# Editing a minibinder against a Sulfolobaceae DOT1 domain-containing protein

The target is a DOT1 domain-containing protein from Sulfolobaceae.

Target sequence: MLVPFVPTPDEVAIEMLKCANAKKDDIVLDLGAGNARPLIIAKKQFNVKLAIGVEIDKRLCKEAYEDKSIEIICGDMLTMAPILLPKADILLSYLSTRTNELLEPYILNYGKKGLRVISHDFRYDHLTLYDTKRVKAMGILGETEHIIYCYKL

Starting minibinder: DLARRAVEVLRARGFTPAQITYILRLVEQILSGREGEVEPVGGEEVTPAMFDMADFIAHELRAHARAAAR

Computed backbone of the complex, before any changes:
Amino acid sequence: MLVPFVPTPDEVAIEMLKCANAKKDDIVLDLGAGNARPLIIAKKQFNVKLAIGVEIDKRLCKEAYEDKSIEIICGDMLTMAPILLPKADILLSYLSTRTNELLEPYILNYGKKGLRVISHDFRYDHLTLYDTKRVKAMGILGETEHIIYCYKL
Amino acid sequence: DLARRAVEVLRARGFTPAQITYILRLVEQILSGREGEVEPVGGEEVTPAMFDMADFIAHELRAHARAAAR
Repeated sequence: MLVPFVPTPDEVAIEMLKCANAKKDDIVLDLGAGNARPLIIAKKQFNVKLAIGVEIDKRLCKEAYEDKSIEIICGDMLTMAPILLPKADILLSYLSTRTNELLEPYILNYGKKGLRVISHDFRYDHLTLYDTKRVKAMGILGETEHIIYCYKL
Repeated sequence: DLARRAVEVLRARGFTPAQITYILRLVEQILSGREGEVEPVGGEEVTPAMFDMADFIAHELRAHARAAAR
């Protein structure tokens, strides 16, 4: 299958979760989960209460489902956003500029106060930024500097 | 060199030559900051994944350019 999916490197996912101050009582959501690696790290390394992913690509969703430590829903992110965002403490995001534009109104409308939105490489326009981190890790074109944008509602 | 690597990455991910051409035009548009539509190539279907890949490639090209300037 052609890849709409570019994975977040583990090193970047760890720093995203640190920026979110992820803790055992947190519910972590990724609406474009891909291989769900950041969610697996959230559960196994940060011991979060619940790690939930949404992935539209059936093959990626099936593969991510094999790790029983996390919850994966095979579905559309915009359909699931109104249902899942009210419950989330942390939203992890590695999406394109175009997809962020589509998702941001849902974050603003359905996200609860105090939601930490952590985005890999790509900004949101109307969320309140509290931190930015830079991490060197392997990218699609070789080792590069990745940017983490840390927002809070 | 980075351009060749980008083509190799896109080919390995199963994009056709026409799709790769379109993605690279999108990358050029992003890097230049120009607005407007990029014309489809050869009647191939344009998918959301192609826009995503252009964003990801453009971002990494910018990051590599900054590192090289140091």

Every structure here is computed, and every statement about binding is a prediction drawn from those models, with nothing measured.

1. What does F51L do? The binder's Phe51, in helix 3, only grazes the target's Arg98. Prediction: the variant ranks about level with the starting design, which remains the running best. Leucine rests against Arg98, while the binder's Glu60 loses touch with the target's Thr144.

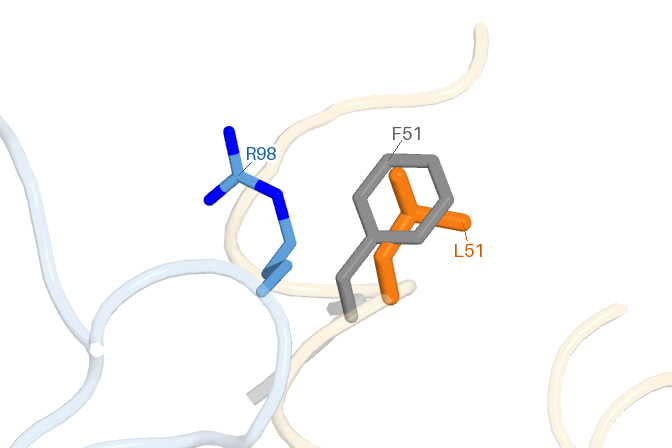
F51L beside the target's Arg98, with the old side chain gray, the new one orange and target residues blue. Throughout, dashed lines are the polar contacts of just the one model drawn; the discussion ignores those that don't recur across predictions.

2. How do F56A and E60F fare together? In helix 3, Phe56 sits against the target's Val6, Tyr94 and Phe122. Glu60 contacts target residues Gly139, Ile140, Leu141 and Thr144, with hydrogen bonds to the Ile140 and Leu141 backbone. Prediction: the pair impairs binding and is dropped. No reliable pose emerges. Removing a ring from a hydrophobic patch is a plausible cause, but either edit could be responsible.

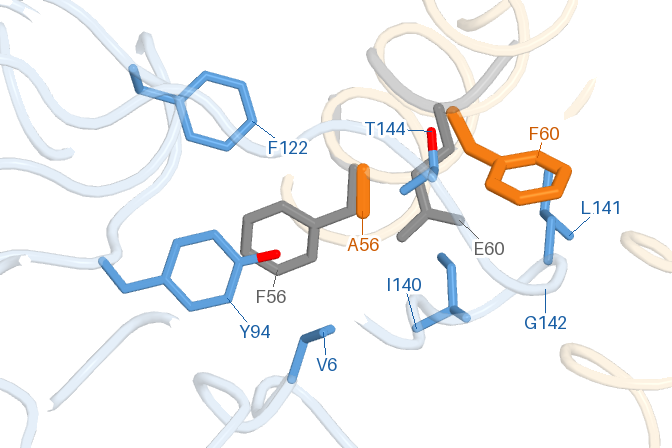
F56A and E60F laid onto the earlier pose, near the target's Val6, Tyr94, Phe122, Ile140 and Leu141.

3. What about F15Y with F51D? The binder's loop residue Phe15 leans on the target's Leu2, and Phe51 brushes its Arg98. Prediction: both are tolerated, leaving the running best unchanged. Tyr15 holds no lasting contact, and Asp51 hardly reaches Arg98 despite its opposite charge. Neither position seems to carry much of the interface.

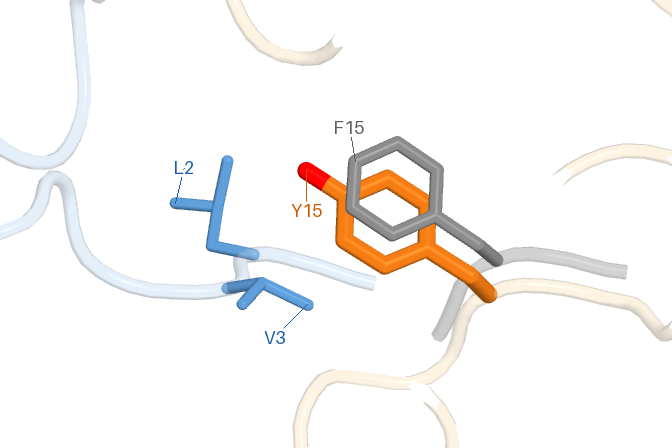
F15Y near the target's Leu2 and Val3.

4. How does A49E compare? Ala49, in helix 3, touches the target's Pro4. Prediction: the ranking holds about steady, and alanine stays. Glutamate finds no stable partner, suggesting that alanine's small contact contributes little.

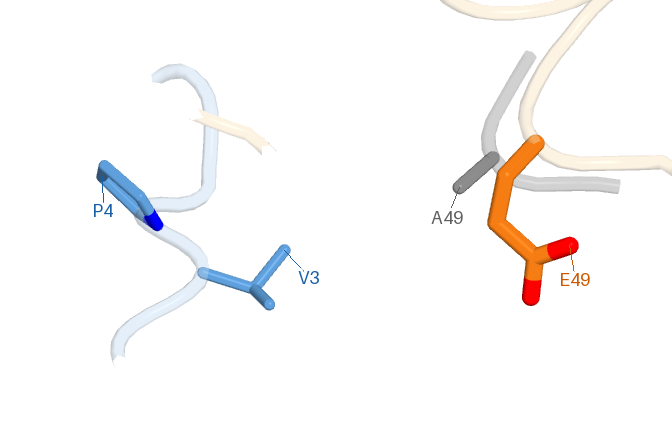
A49E beside the target's Val3 and Pro4.

5. What happens with E60H? Glu60 hydrogen-bonds to the backbone of the target's Ile140 and Leu141. Prediction: the variant is neither a better nor a poorer binder, and is set aside. Histidine touches both residues without those bonds. New contacts, from the binder's His64 to the target's Leu141 and from Phe56 to the target's Ser96, may compensate.

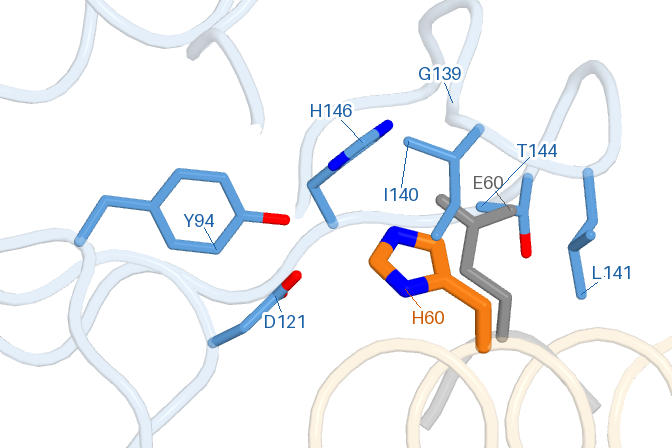
E60H among target residues including Asp121, Ile140, Leu141 and His146.

6. And E60P? This puts a rigid ring, which cannot donate a backbone hydrogen bond, in place of the same glutamate facing the target's Ile140 and Leu141. Prediction: it is tolerated, with no change of running best. Pro60 meets the target's Leu141 and Thr144, and contacts shift elsewhere, with helix 1 gaining some and helix 3 both gaining and losing. Glutamate's hydrogen bonds appear dispensable.

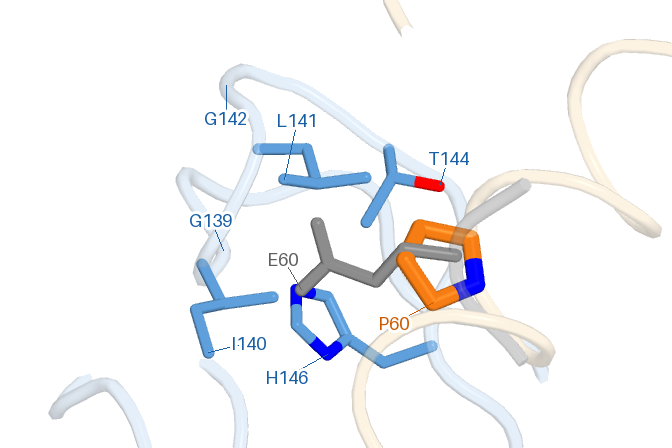
E60P near the target's Ile140, Leu141 and Thr144.

7. What comes of A63S? Ala63, in helix 3, skims the target's Thr144 and Glu145. Prediction: the two designs rank alike, so alanine remains. Serine hydrogen-bonds to Thr144, perhaps gaining no more than it gives up in bonds to water.

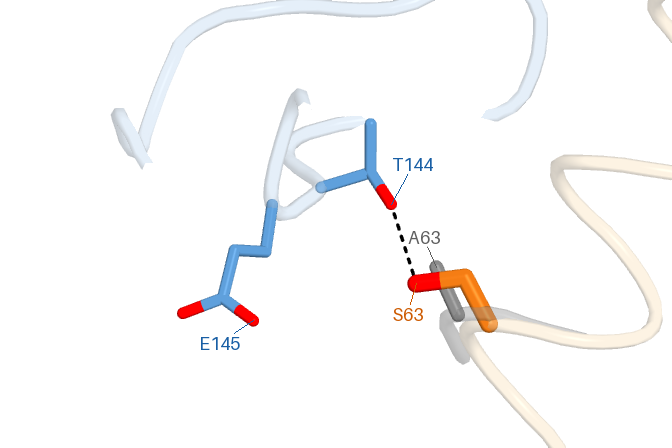
A63S beside the target's Thr144 and Glu145.

8. How does E60R fare? The edit reverses the charge of Glu60, which lies along the target's Ile140, Leu141 and Thr144. Prediction: it improves binding and becomes the running best. Arginine forms a salt bridge with the target's Asp121, hydrogen-bonds to Thr144, His146 and the Glu145 backbone, and still packs against Ile140 and Leu141. Its length and positive tip probably let it serve both the hydrophobic loop and the acid. Meanwhile, the binder's His59 shifts its hydrogen bond to the Asp121 backbone, and Arg5 eases away from Leu141.

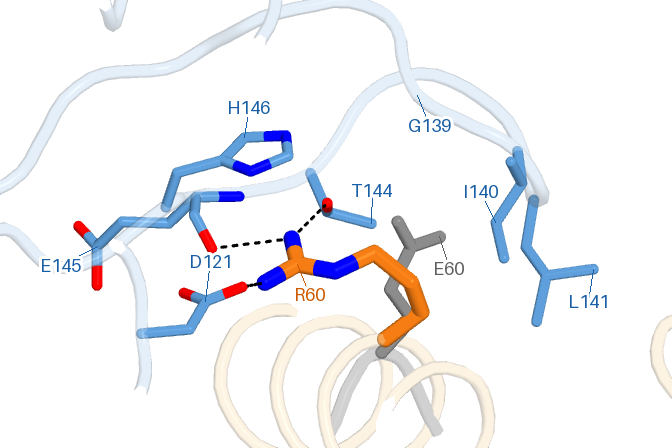
E60R with the target's Asp121, Ile140, Leu141, Thr144, Glu145 and His146.

9. What does R60T do? Arg60 links the target's Asp121 to its Thr144 and His146. Prediction: the variant ranks worse, and arginine stays. Threonine keeps the contacts with the target's Ile140 and Leu141 but loses the salt bridge and hydrogen bonds, which points to those polar contacts as arginine's advantage.

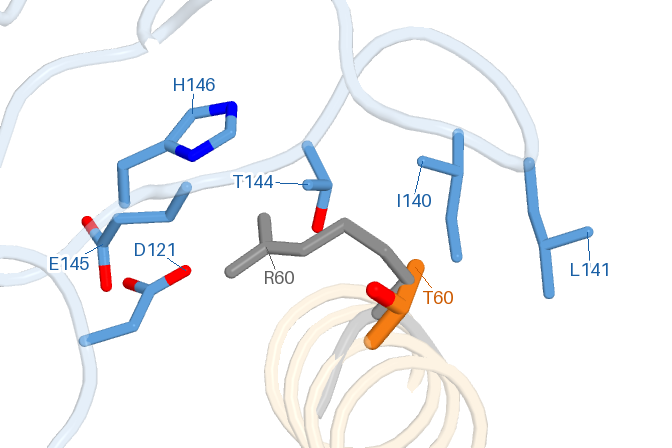
R60T near the target's Asp121, Ile140, Leu141 and His146.

10. What about R5E with A49I? Arg5, in helix 1, now only grazes the target's Leu141, while Ala49 touches its Pro4. Prediction: this is a better binder, and both edits enter the running best. Isoleucine spreads across the target's Leu2, Val3 and Pro4, Glu5 lightly touches Leu141 and Gly142, and the binder's Arg70 gains a salt bridge to the target's Glu145. More hydrophobic contact is a likely contributor, though this variant cannot divide the credit.

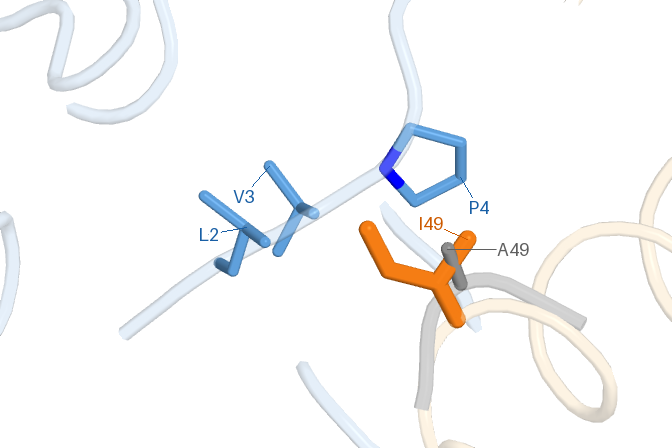
A49I beside the target's Leu2, Val3 and Pro4.

11. How does D55Y compare? Asp55, in helix 3, sits against the target's Ser96 and Phe122 and hydrogen-bonds to both the side chain and backbone of Thr97. Prediction: the variant is far inferior by the score and is discarded. It has no dependable pose. A bulky ring probably cannot fit where the compact carboxylate does, or replace its bonds.

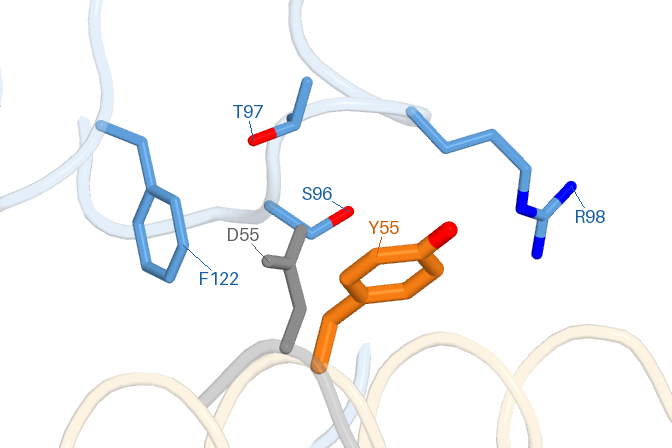
D55Y near the target's Ser96, Thr97, Arg98 and Phe122.

12. What follows from D52N with A63Y? Asp52, in helix 3, touches the target's Pro4, hydrogen-bonds to Ser96 and pairs with Arg98, while Ala63 rests on the target's Thr144. Prediction: the combination is severely damaging, and neither edit is kept. The model cannot place the binder with confidence. Asparagine lacks the charge for a salt bridge, and tyrosine may crowd a spot where serine fits, but the effects cannot be separated.

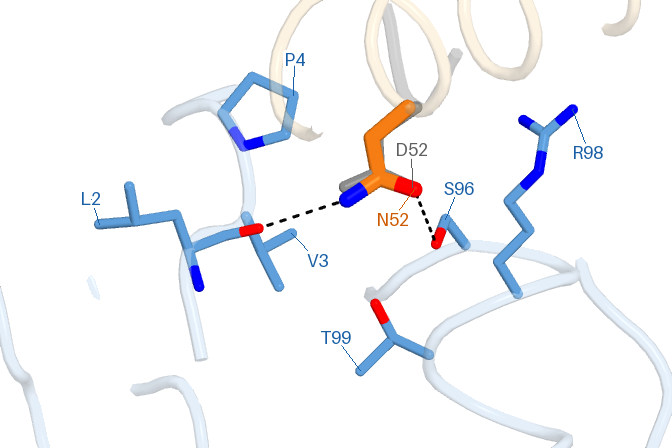
D52N near the target's Pro4, Ser96 and Arg98.

13. What happens with L61P? Leu61, in helix 3, lies against the target's Leu141. Prediction: it ranks far worse, so leucine stays. No trustworthy pose is found. Proline removes a large hydrophobic side chain and may distort the helix, although its tolerance at position 60 suggests that the cost depends on the exact site.

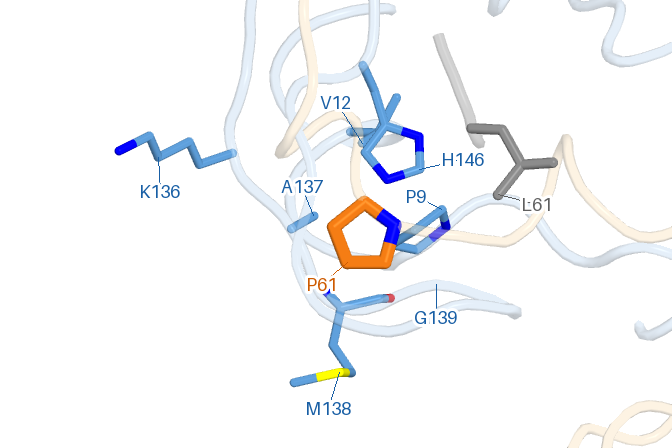
L61P laid onto the earlier pose, near target residues including Pro9, Val12, Met138 and Gly139.

14. What does H59V do? His59, in helix 3, contacts the target's Asp121 and Phe122 and hydrogen-bonds to the Asp121 backbone. Prediction: the edit is advantageous and joins the running best. Valine keeps both contacts without the bond, while the binder's Ile49 slips off the target's Leu2. A compact nonpolar group may suit Phe122 better, but the contacts alone do not explain the gain.

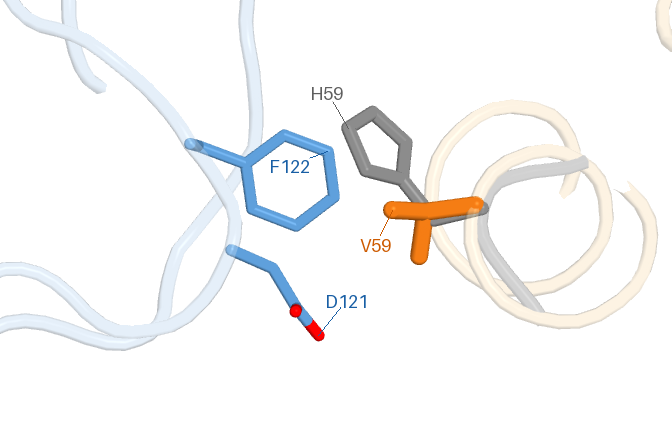
H59V beside the target's Asp121 and Phe122.

15. How does E8R fare? Glu8, in helix 1, has no persistent contact with the target. Prediction: the charge reversal is tolerated but not adopted. Arginine finds no partner either, so charge here seems to matter little.

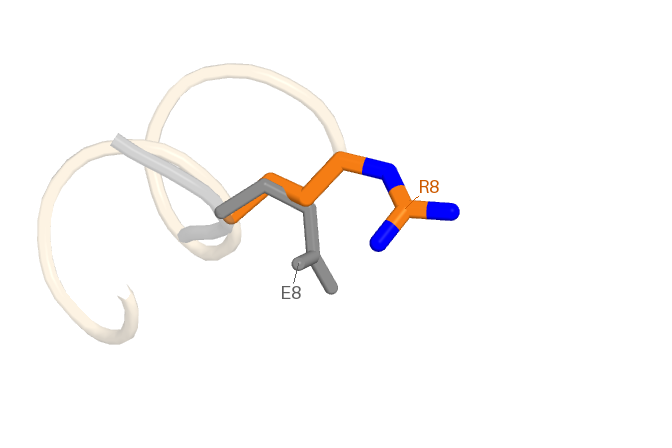
E8R, with no target residue close enough to draw.

16. What comes of R66A? Arg66, in helix 3, forms a salt bridge with the target's Glu145. Prediction: the ranking is essentially unchanged, and arginine remains. Alanine loses the contact, suggesting that this bridge near the end of the helix adds little.

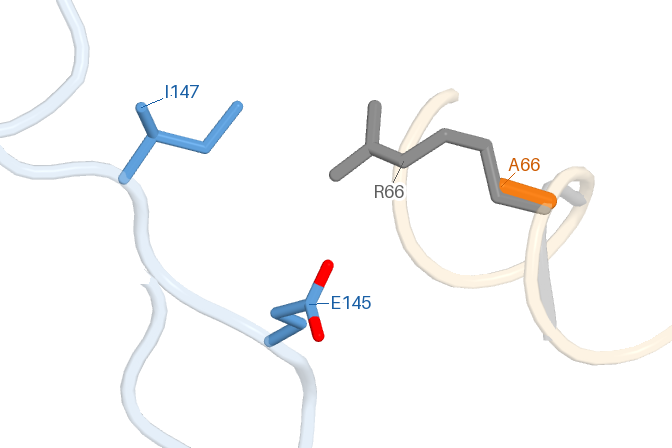
R66A near the target's Glu145 and Ile147.

17. What about V9Y? Val9, in helix 1, just brushes the target's Ile140 and Leu141. Prediction: the variant is a comparable binder, and the running best stands. Tyrosine settles against Ile140, so there appears to be room for a ring but little reward for it.

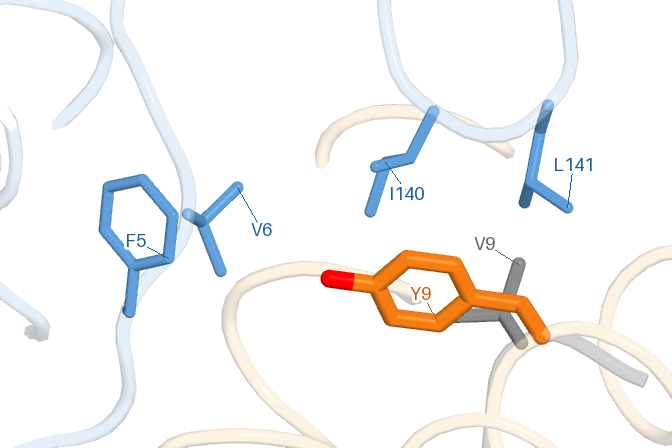
V9Y near the target's Phe5, Val6, Ile140 and Leu141.

18. How does I49E compare? Ile49 covers the target's Val3 and Pro4. Prediction: binding is impaired, and isoleucine is retained. Glutamate touches only Pro4, and the binder's Arg66 comes close to the target's like-charged Arg134. Since glutamate earlier matched alanine, the loss probably reflects isoleucine's missing hydrophobic contact more than a penalty for charge.

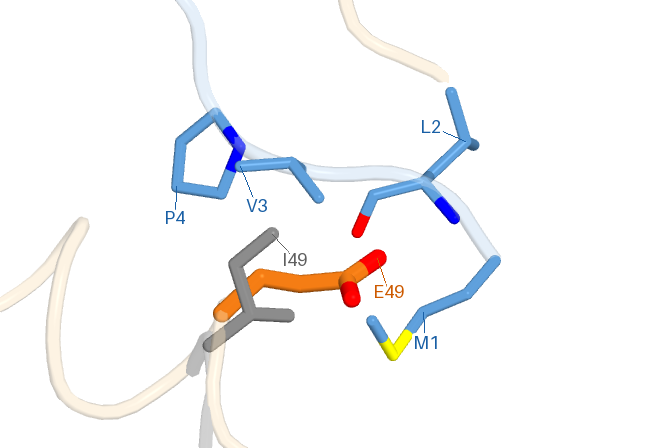
I49E beside the target's Met1, Leu2, Val3 and Pro4.

19. What does E37P do? Glu37 sits in a binder loop with no regular target contact. Prediction: it ranks much like the running best and is not carried forward. Proline also stays clear of the target. The binder's Arg66 again nears the target's Arg134, so that approach alone seems to cost little.

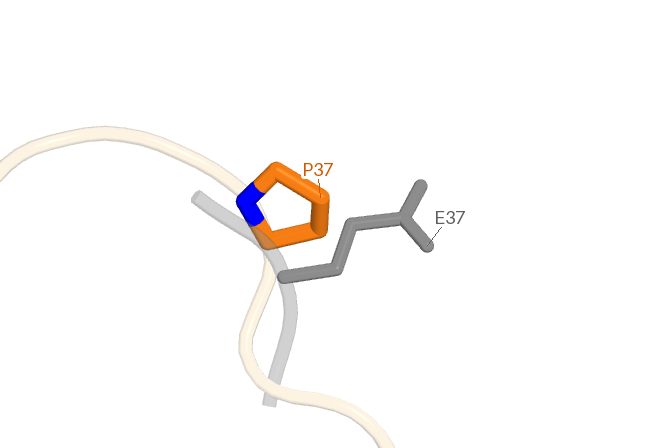
E37P, with no target residue near enough to show.

The overall best is variant 14, carrying R5E, A49I, H59V and E60R. It ranks far better than the starting design, and its predicted interface is confident.

Final sequence: DLAREAVEVLRARGFTPAQITYILRLVEQILSGREGEVEPVGGEEVTPIMFDMADFIAVRLRAHARAAAR

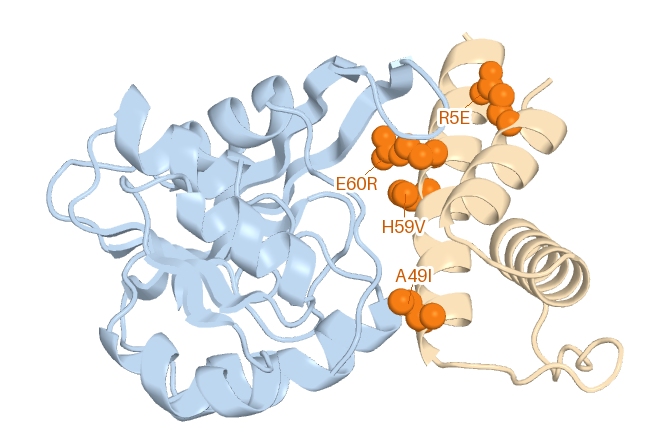
The final complex, with the target pale blue, the binder pale orange and the side chains that differ from the start as orange spheres.

The predictions favor a binder whose helix 3 carries the interface. At position 60, they favor arginine, long enough to pack against the target's Ile140 and Leu141 while reaching Asp121, Thr144 and His146. They favor a branched hydrophobic side chain at 49, over the target's Val3 and Pro4, and valine over histidine at 59, beside Phe122. Asp55 is worth keeping for its bonds to the target's Thr97, as is Leu61 against Leu141. Asp52, paired with the target's Arg98, and Phe56, on the patch around Val6, Tyr94 and Phe122, also look important, though each was changed only alongside another edit.

The models argue against tyrosine at 55, proline at 61, and giving up Arg60 or Ile49 for threonine or glutamate respectively. A large ring at 63 deserves caution. The substitutions tried at binder positions 8, 9, 15, 37, 51 and 66 make little predicted difference, and the separate value of Glu5 remains unknown.